Reading the mutations in a nanobody designed against YtzC

The target is the YtzC protein from Bacillales.

Target sequence: MATRKSMDDFFQQCEDVIRFAQNEYNEANKQEHYNNDNYTEALNKIEETYNDLTGLAHSANGQQREQLHRMRLQLQQIQNSMILLDQ

Starting nanobody, numbered sequentially along the chain: EVQLVESGGGLVQPGRSLTLSCAASGFTVSDYNMGWYRQAPGKQRELVAAIRRGVTAYIDSVRGRFTISRDNAKNSIYLQMNSLRPEDTALYYCARHSSGYGSGDRKRYWGQGTQVTVSS

Predicted starting complex, target first:
């Protein structure tokens, strides 16, 4: 089982990755500023976070698994949008 | 040198199916966000489907009818197009998008395209 502190740190990491990815998506979508390196980094961080999430799910309790499921859906949503918008 | 070669286009009647192929060289397709675009006469080129690792995504007008897939052993991507409509008529291009995993460049590349014509 993951510790509460370890899981809280991971949830913060997920939120940070989602925020980073959302910012890069918004910049690309508005055509104001598009940085290929940052866009690619955001996509790679999403995948890394998804893999970490899958590993943590094996040791998570029921409440933690519910939170991980919600994070997974948010990660997938922004990932799909970014894959379709990519240049 | 990066190259993308499309094939499989043709003339078909509405409701029929086609499979497009894109053979890639000079890079590994599984390392990049790969896509299929189309351009109808007088229209802008538009993305229809993309695949990055195990994730596929589609625009609404083709969702449920088109399927993008990848064969890593053949370093190729495919577009299965079912229930074709006259508005699907276009020159279809394979593309490698700028986002990838490795140390490769961040440039978008295009093939020369393969024509799909859906006519009653």
């Amino acid at each position: 089982m993951a510790t509460r502190k370890s899981m809280d740190d991971f949830f913060q990491q997920c939120e940070d990755v989602i925020r980073f990815a959302q910012n890069e998506y918004n910049e690309a979508n508005k055509q104001e500023h598009y940085n290929n390196d940052n866009y690619t980094e955001a996509l790679n961080k999403i995948e890394e976070t998804y893999n970490d999430l899958t590993g943590l799910a094996h040791s998570a309790n029921g409440q933690q698994r519910e939170q991980l499921h919600r994070m997974r859906l948010q990660l997938q949503q922004i990932q799909n949008s970014m894959i379709l918008l990519d240049q | 040198e990066v190259q993308l070669v499309e094939s499989g286009g043709g003339l078909v009647q509405p409701g029929r199916s086609l499979t497009l192929s894109c053979a890639a060289s000079g890079f590994t397709v599984s390392d990049y966000n790969m896509g299929w675009y189309r351009q109808a006469p007088g229209k802008q080129r538009e993305l229809v489907a993309a695949i990055r690792r195990g994730v596929t995504a589609y625009i609404d007008s083709v969702r449920g009818r088109f399927t993008i897939s990848r064969d890593n052993a053949k370093n190729s991507i495919y577009l299965q197009m079912n229930s074709l409509r006259p508005e699907d008529t276009a020159l279809y291009y394979c593309a490698r998008h700028s986002s990838g995993y490795g140390s490769g460049d961040r440039k978008r590349y295009w093939g020369q395209g393969t024509q799909v014509t859906v006519s009653s």

All structures and outcomes here come from computer prediction, and none has been confirmed by experiment.

What happens when the starting design takes G100P, in its CDR3 loop?

Result: The design comes out ahead in the prediction and becomes the current lead. G100 only grazes target T40, and P100 has no lasting contact with the target, but the binder shifts its position. Binder L47 now rests against target Q87, binder A57 meets target I83, and the backbone of binder Y58 hydrogen bonds to target N80. In exchange, binder N33 loses its hydrogen bonds to target I83 and D86, and binder H97 stops packing against D86. Proline restricts the backbone, so it may act indirectly, through the shape of the loop.

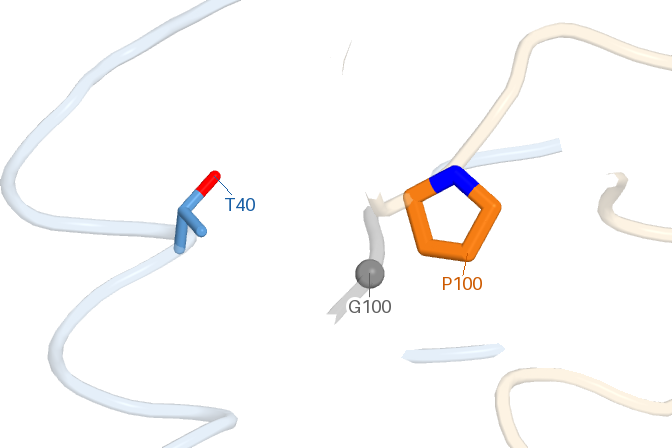
G100P is shown with the old side chain in gray, the new one in orange and target T40 in blue. In every panel, a dashed line is a polar contact in that particular model; some don't hold up in repeat predictions, and the text doesn't count them.

With P100 in place, what does V55Y do in CDR2?

Result: The calculation favors it, and Y55 joins the current lead. Valine lies against target Q79 and I83. Tyrosine keeps Q79, gives up I83 and reaches target E47 and Y50. Its long aromatic side chain probably helps by spanning helical surface that valine is too short to cover.

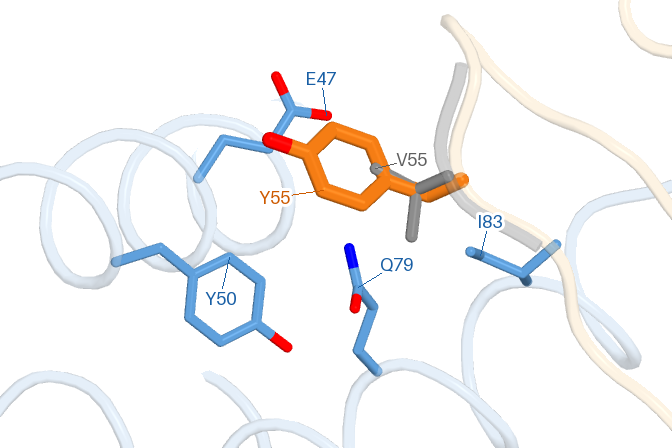
V55Y is shown with target E47, Y50, Q79 and I83.

How does N33L+Y55I, pairing a CDR1 mutation with one in CDR2, compare with the current lead?

Result: It comes out far behind in the prediction. In the lead, binder N33 only brushes target D86 and Q87, while binder Y55 lies against target E47, Y50 and Q79. The variant cannot be placed reliably on the target, so its contacts are unknown, and this design alone cannot divide the blame between the mutations.

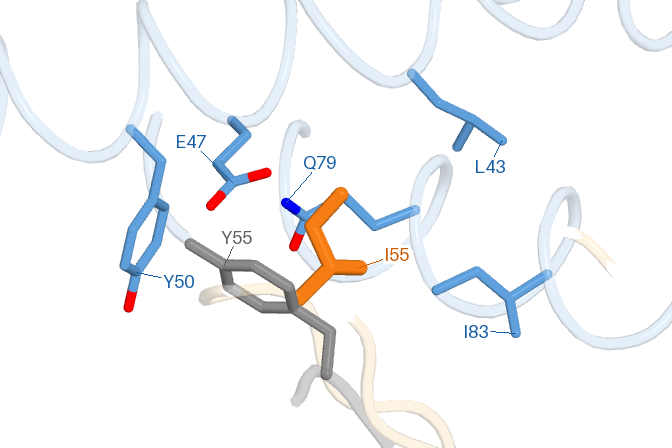
Y55I is shown with target L43, E47, Y50, Q79 and I83.

What if the pair is N33I+Y55I?

Result: This design is disfavored by the calculation. Binder I33 makes no stable contact. Binder I55 touches target E47, Q79 and I83 but misses Y50. Elsewhere, binder R52 gains a hydrogen bond to target N44, and binder H97 stops packing against target Q87. The setback is smaller than with N33L+Y55I, and the two differ only at position 33, which suggests that leucine is harder to accommodate there than isoleucine.

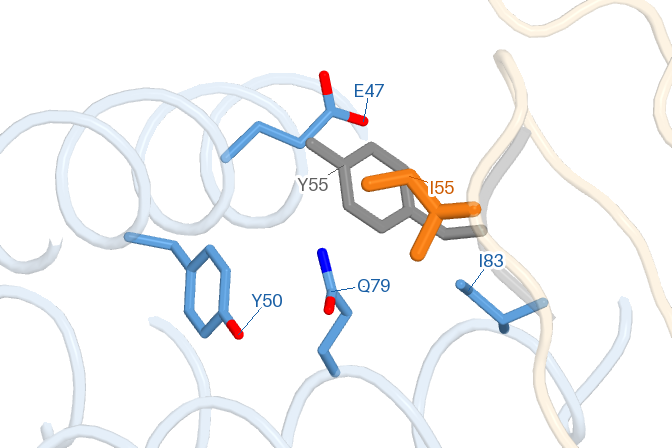
Y55I appears beside target E47, Y50, Q79 and I83.

How does the current lead respond to Y55F+A57I, both in CDR2?

Result: The calculation strongly disfavors the pair and finds no dependable binding arrangement. Phenylalanine removes the hydroxyl from the ring that meets target E47, Y50 and Q79. Isoleucine adds branched bulk where the small binder A57 already fits against target N80, I83 and L84. Crowding at position 57 is a plausible cause, although the missing hydroxyl could also matter.

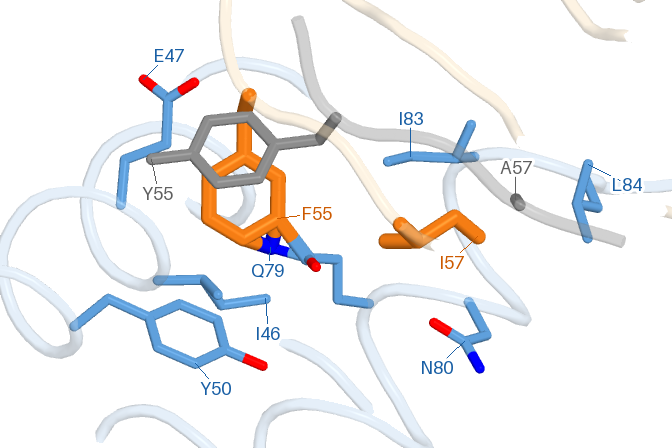
Y55F+A57I is shown with target I46, E47, Y50, Q79, N80, I83 and L84.

What comes of N33L+Y58L, which puts a leucine in both CDR1 and CDR2?

Result: The design falls far behind in the prediction, with no trustworthy placement on the target. Binder Y58 bonds to target N80 through its backbone, which leucine could do too, and binder N33 has only glancing contact with target D86 and Q87. These contacts do not explain the loss, but N33L has now appeared in two large setbacks and is a reasonable suspect.

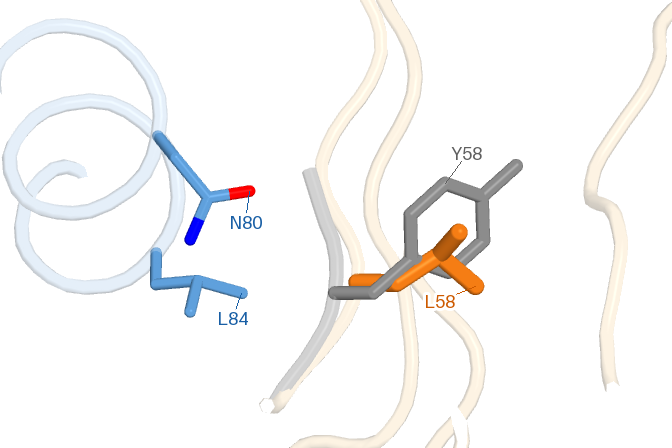
Y58L is shown with target N80 and L84, with the variant laid onto the earlier design's pose.

What about N33G+A50L, which removes a side chain in CDR1 and enlarges one in CDR2?

Result: It is heavily disfavored by the calculation, and the modelled complex is too uncertain to give contacts. In the lead, binder A50 sits just within reach of target I83, L84 and Q87. Leucine may need more room than that gap offers, while glycine at binder position 33 may loosen CDR1. The two effects cannot be separated here.

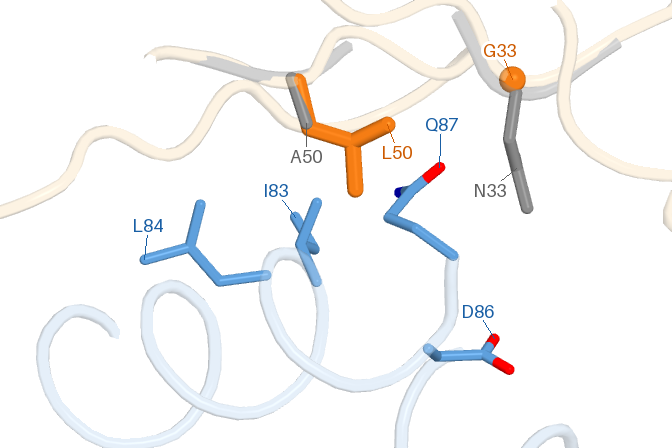
N33G+A50L is overlaid on the earlier design's pose, with target I83, L84, D86 and Q87.

What does R52G, a single mutation in CDR2, do?

Result: It comes out far behind the current lead in the prediction. Binder R52 does two jobs, lying against the hydrophobic target residues L43 and I83 and forming a salt bridge with target E47. Glycine holds no steady contact, and the binder adopts a different pose. Arginine's long carbon chain and charged tip appear to anchor the nanobody on this partly oily, partly acidic patch.

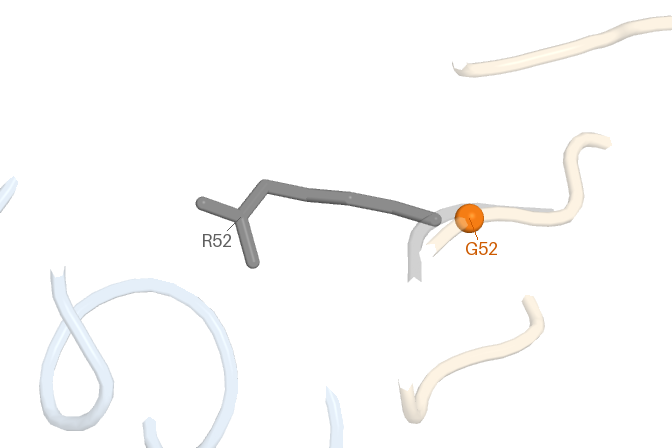
R52G is shown with the old binder laid onto the new pose and no target residue near enough to draw.

How does H97Q+R106H fare in CDR3?

Result: The calculation disfavors it. Binder H97 both packs against target Q87 and hydrogen bonds to it, whereas Q97 keeps only the packing. Binder R106 skims target N35, and H106 has no persistent contact. The lost hydrogen bond may contribute, but so may the loss of arginine's positive charge.

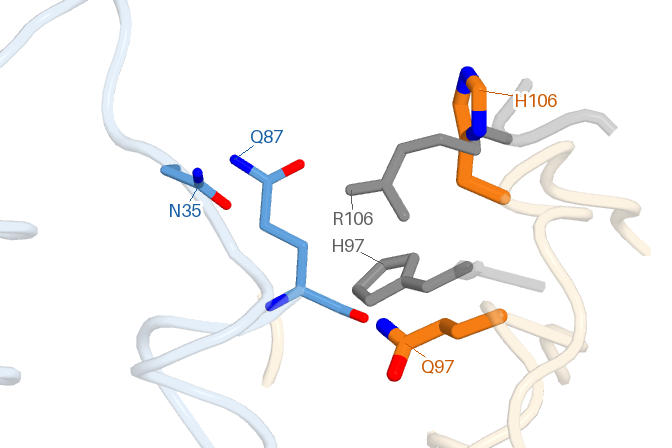
H97Q+R106H is shown with target N35 and Q87.

What does Y55I do on its own?

Result: The design comes out behind in the prediction. Binder I55 keeps target E47 and Q79 but trades target Y50 for I83. With the mutation isolated, both branched aliphatic residues, valine and isoleucine, rank below tyrosine. Neither reaches Y50, which supports the idea that contact between the two aromatic residues is useful.

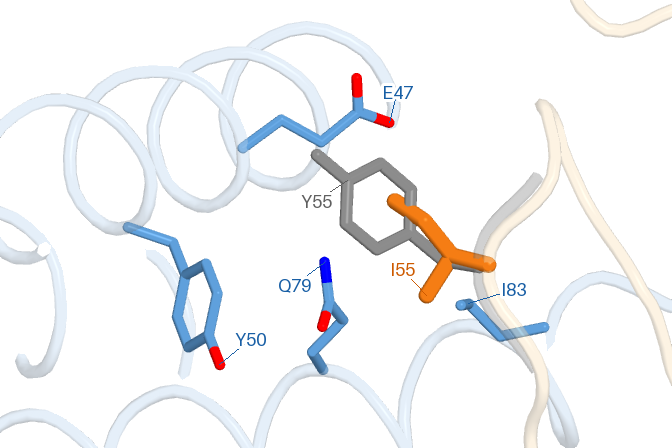
Y55I is drawn among target E47, Y50, Q79 and I83.

And how does the same mutation fare with a CDR3 partner, as Y55I+H97N?

Result: This pair is also disfavored by the calculation. Binder I55 again exchanges target Y50 for I83, while binder N97 retains both the hydrogen bond and the packing with target Q87. Binder R53 loses its packing against target E47. Y55I alone is already a setback, so the outcome says little about asparagine at position 97.

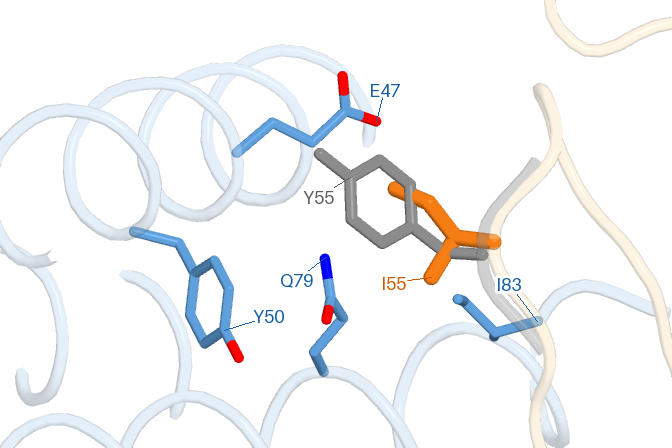
The Y55I mutation of this pair is shown with target E47, Y50, Q79 and I83.

What follows from M34N in CDR1?

Result: The design comes out about level in the prediction, and the current lead keeps M34. Neither methionine nor asparagine makes a sustained contact with the target, which may explain the indifference. The binder's framework residue Y37 gains a hydrogen bond to target Q87, without a clear overall benefit.

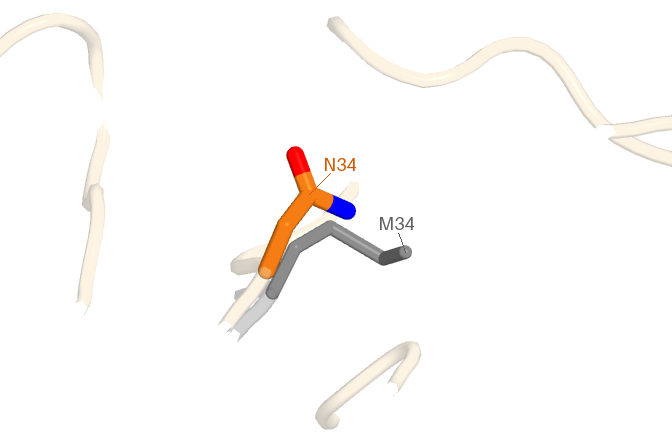
M34N is shown with no target residue close enough to draw.

How does R53N in CDR2 compare?

Result: It lands behind the current lead in the prediction. Binder R53 rests against target E47 and forms a salt bridge with it. The shorter, neutral asparagine still touches E47 but cannot pair with its charge. The likely lesson is that this glutamate is better served by a positive partner than by contact alone.

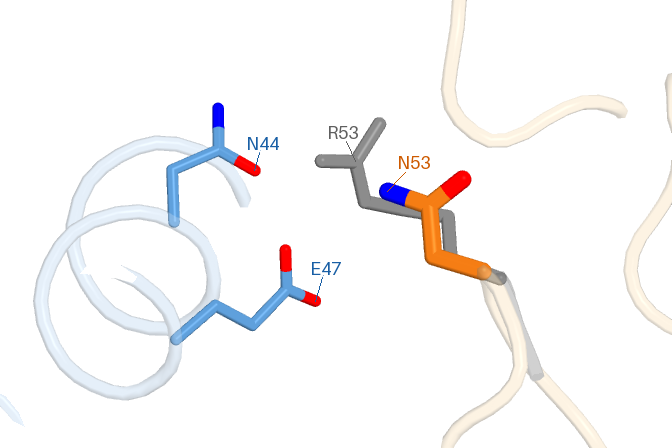
R53N is shown with target N44 and E47.

What happens with R52K+R106K, which swaps arginine for lysine in CDR2 and CDR3?

Result: The calculation disfavors it by a wide margin and cannot settle the binder on the target. Both charges are preserved, so charge alone appears insufficient. Binder R52, which engages target L43, E47 and I83, is a likelier source of the loss than binder R106, which hardly reaches target N35. Lysine lacks arginine's flat, many-donor tip, though this pair does not isolate that effect at position 52.

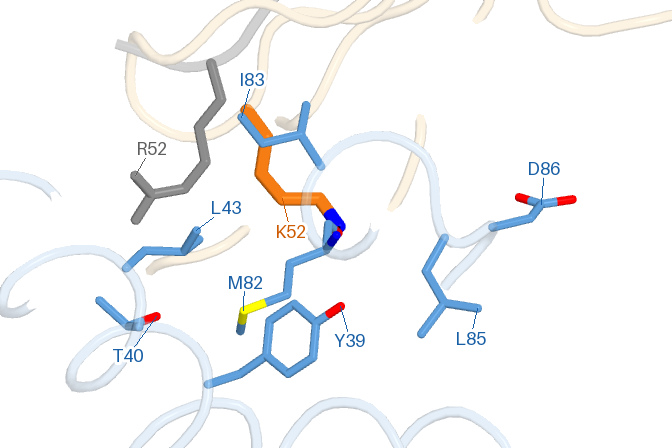
R52K is shown with target Y39, T40, L43, M82, I83, L85 and D86.

What if that CDR2 position takes a hydrophobic side chain, with R52L?

Result: The design comes out far behind in the prediction, and its position on the target is unresolved. Leucine could in principle suit target L43 and I83, but it is shorter than arginine and offers no salt bridge to target E47. Together with the glycine and lysine designs, this suggests that the site needs arginine's combination of reach, shape and charge.

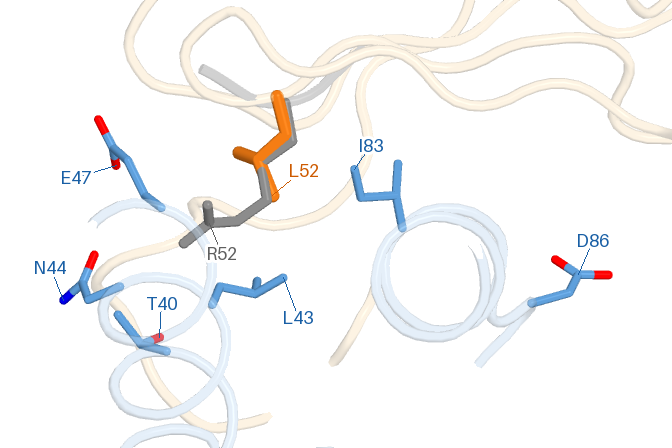
R52L is shown with target T40, L43, N44, E47, I83 and D86.

Where does T56F+Y58L, another CDR2 pair, stand?

Result: It is disfavored by the calculation. Binder F56, like the threonine it replaces, only grazes target N80. Binder L58 keeps the backbone hydrogen bond to N80, and binder I59 gains packing against target L84. The contacts do not account for the decline. They do show that a design with Y58L can keep a defined pose, adding to the suspicion of N33L in the earlier pairing.

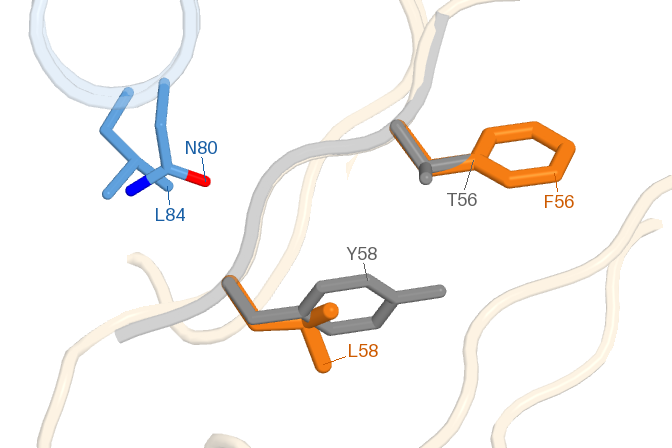
T56F+Y58L is shown with target N80 and L84.

What does T56G+R108K do, with one mutation in CDR2 and one in CDR3?

Result: It comes out ahead in the prediction, and both mutations enter the current lead. Binder G56 remains at the fringe of target N80. Binder R108 packs against target Q87 and hydrogen bonds to its backbone, while K108 hydrogen bonds to Q87 without the packing. Binder Y37 also gains a hydrogen bond to Q87, although that bond brings no clear gain in the M34N design. Glycine may let CDR2 relax, or lysine may fit better beside the target's last residue, but neither mutation can take the credit alone.

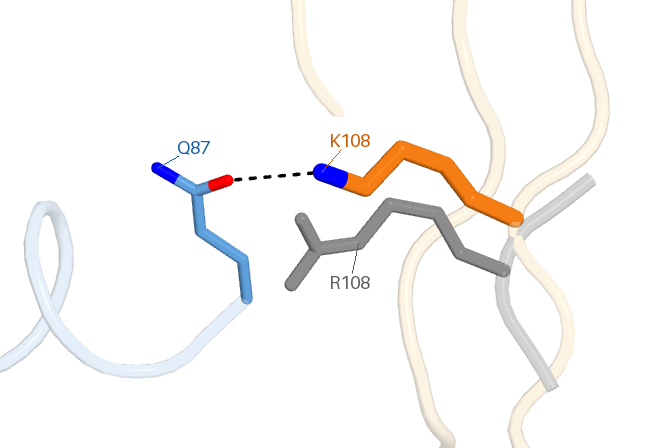
R108K is shown with target Q87.

The best design overall carries V55Y+T56G+G100P+R108K. It comes out far ahead of the starting design in the prediction, and its interface is modelled with confidence.

Final nanobody: EVQLVESGGGLVQPGRSLTLSCAASGFTVSDYNMGWYRQAPGKQRELVAAIRRGYGAYIDSVRGRFTISRDNAKNSIYLQMNSLRPEDTALYYCARHSSPYGSGDRKKYWGQGTQVTVSS

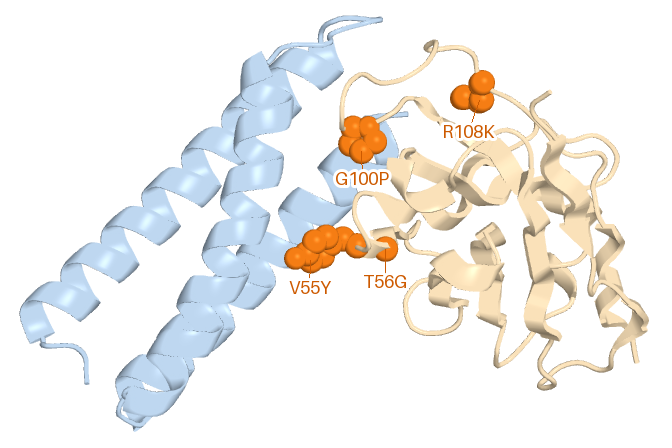
The whole final complex is shown with the target in pale blue, the binder in pale orange and the side chains that differ from the start as orange spheres.

Against this target, the predictions favor a binder whose CDR2 covers the helical surface around target E47 and I83. They favor arginine at binder position 52, which in the final design lies against target L43 and I83, hydrogen bonds to N44 and pairs with E47. A second arginine at binder position 53 shares that glutamate, and tyrosine at 55 spans target E47, Y50 and Q79. The small binder A57 fits against target N80, I83 and L84, and the backbone of binder Y58 bonds to N80.

The rest of the modelled interface gathers around target Q87. Binder L47 and H97 supply packing, with L47 also covering target L84, while binder Y37 and K108 supply hydrogen bonds. Proline at binder position 100 is favored without a steady contact of its own, and G56 and K108 are favored as a pair.

The predictions argue most clearly against replacing binder R52, and also against neutral asparagine at 53 and valine or isoleucine at 55. Leucine at 33 and extra bulk at 50, 56 or 57 look unpromising too, though that evidence comes only from paired mutations.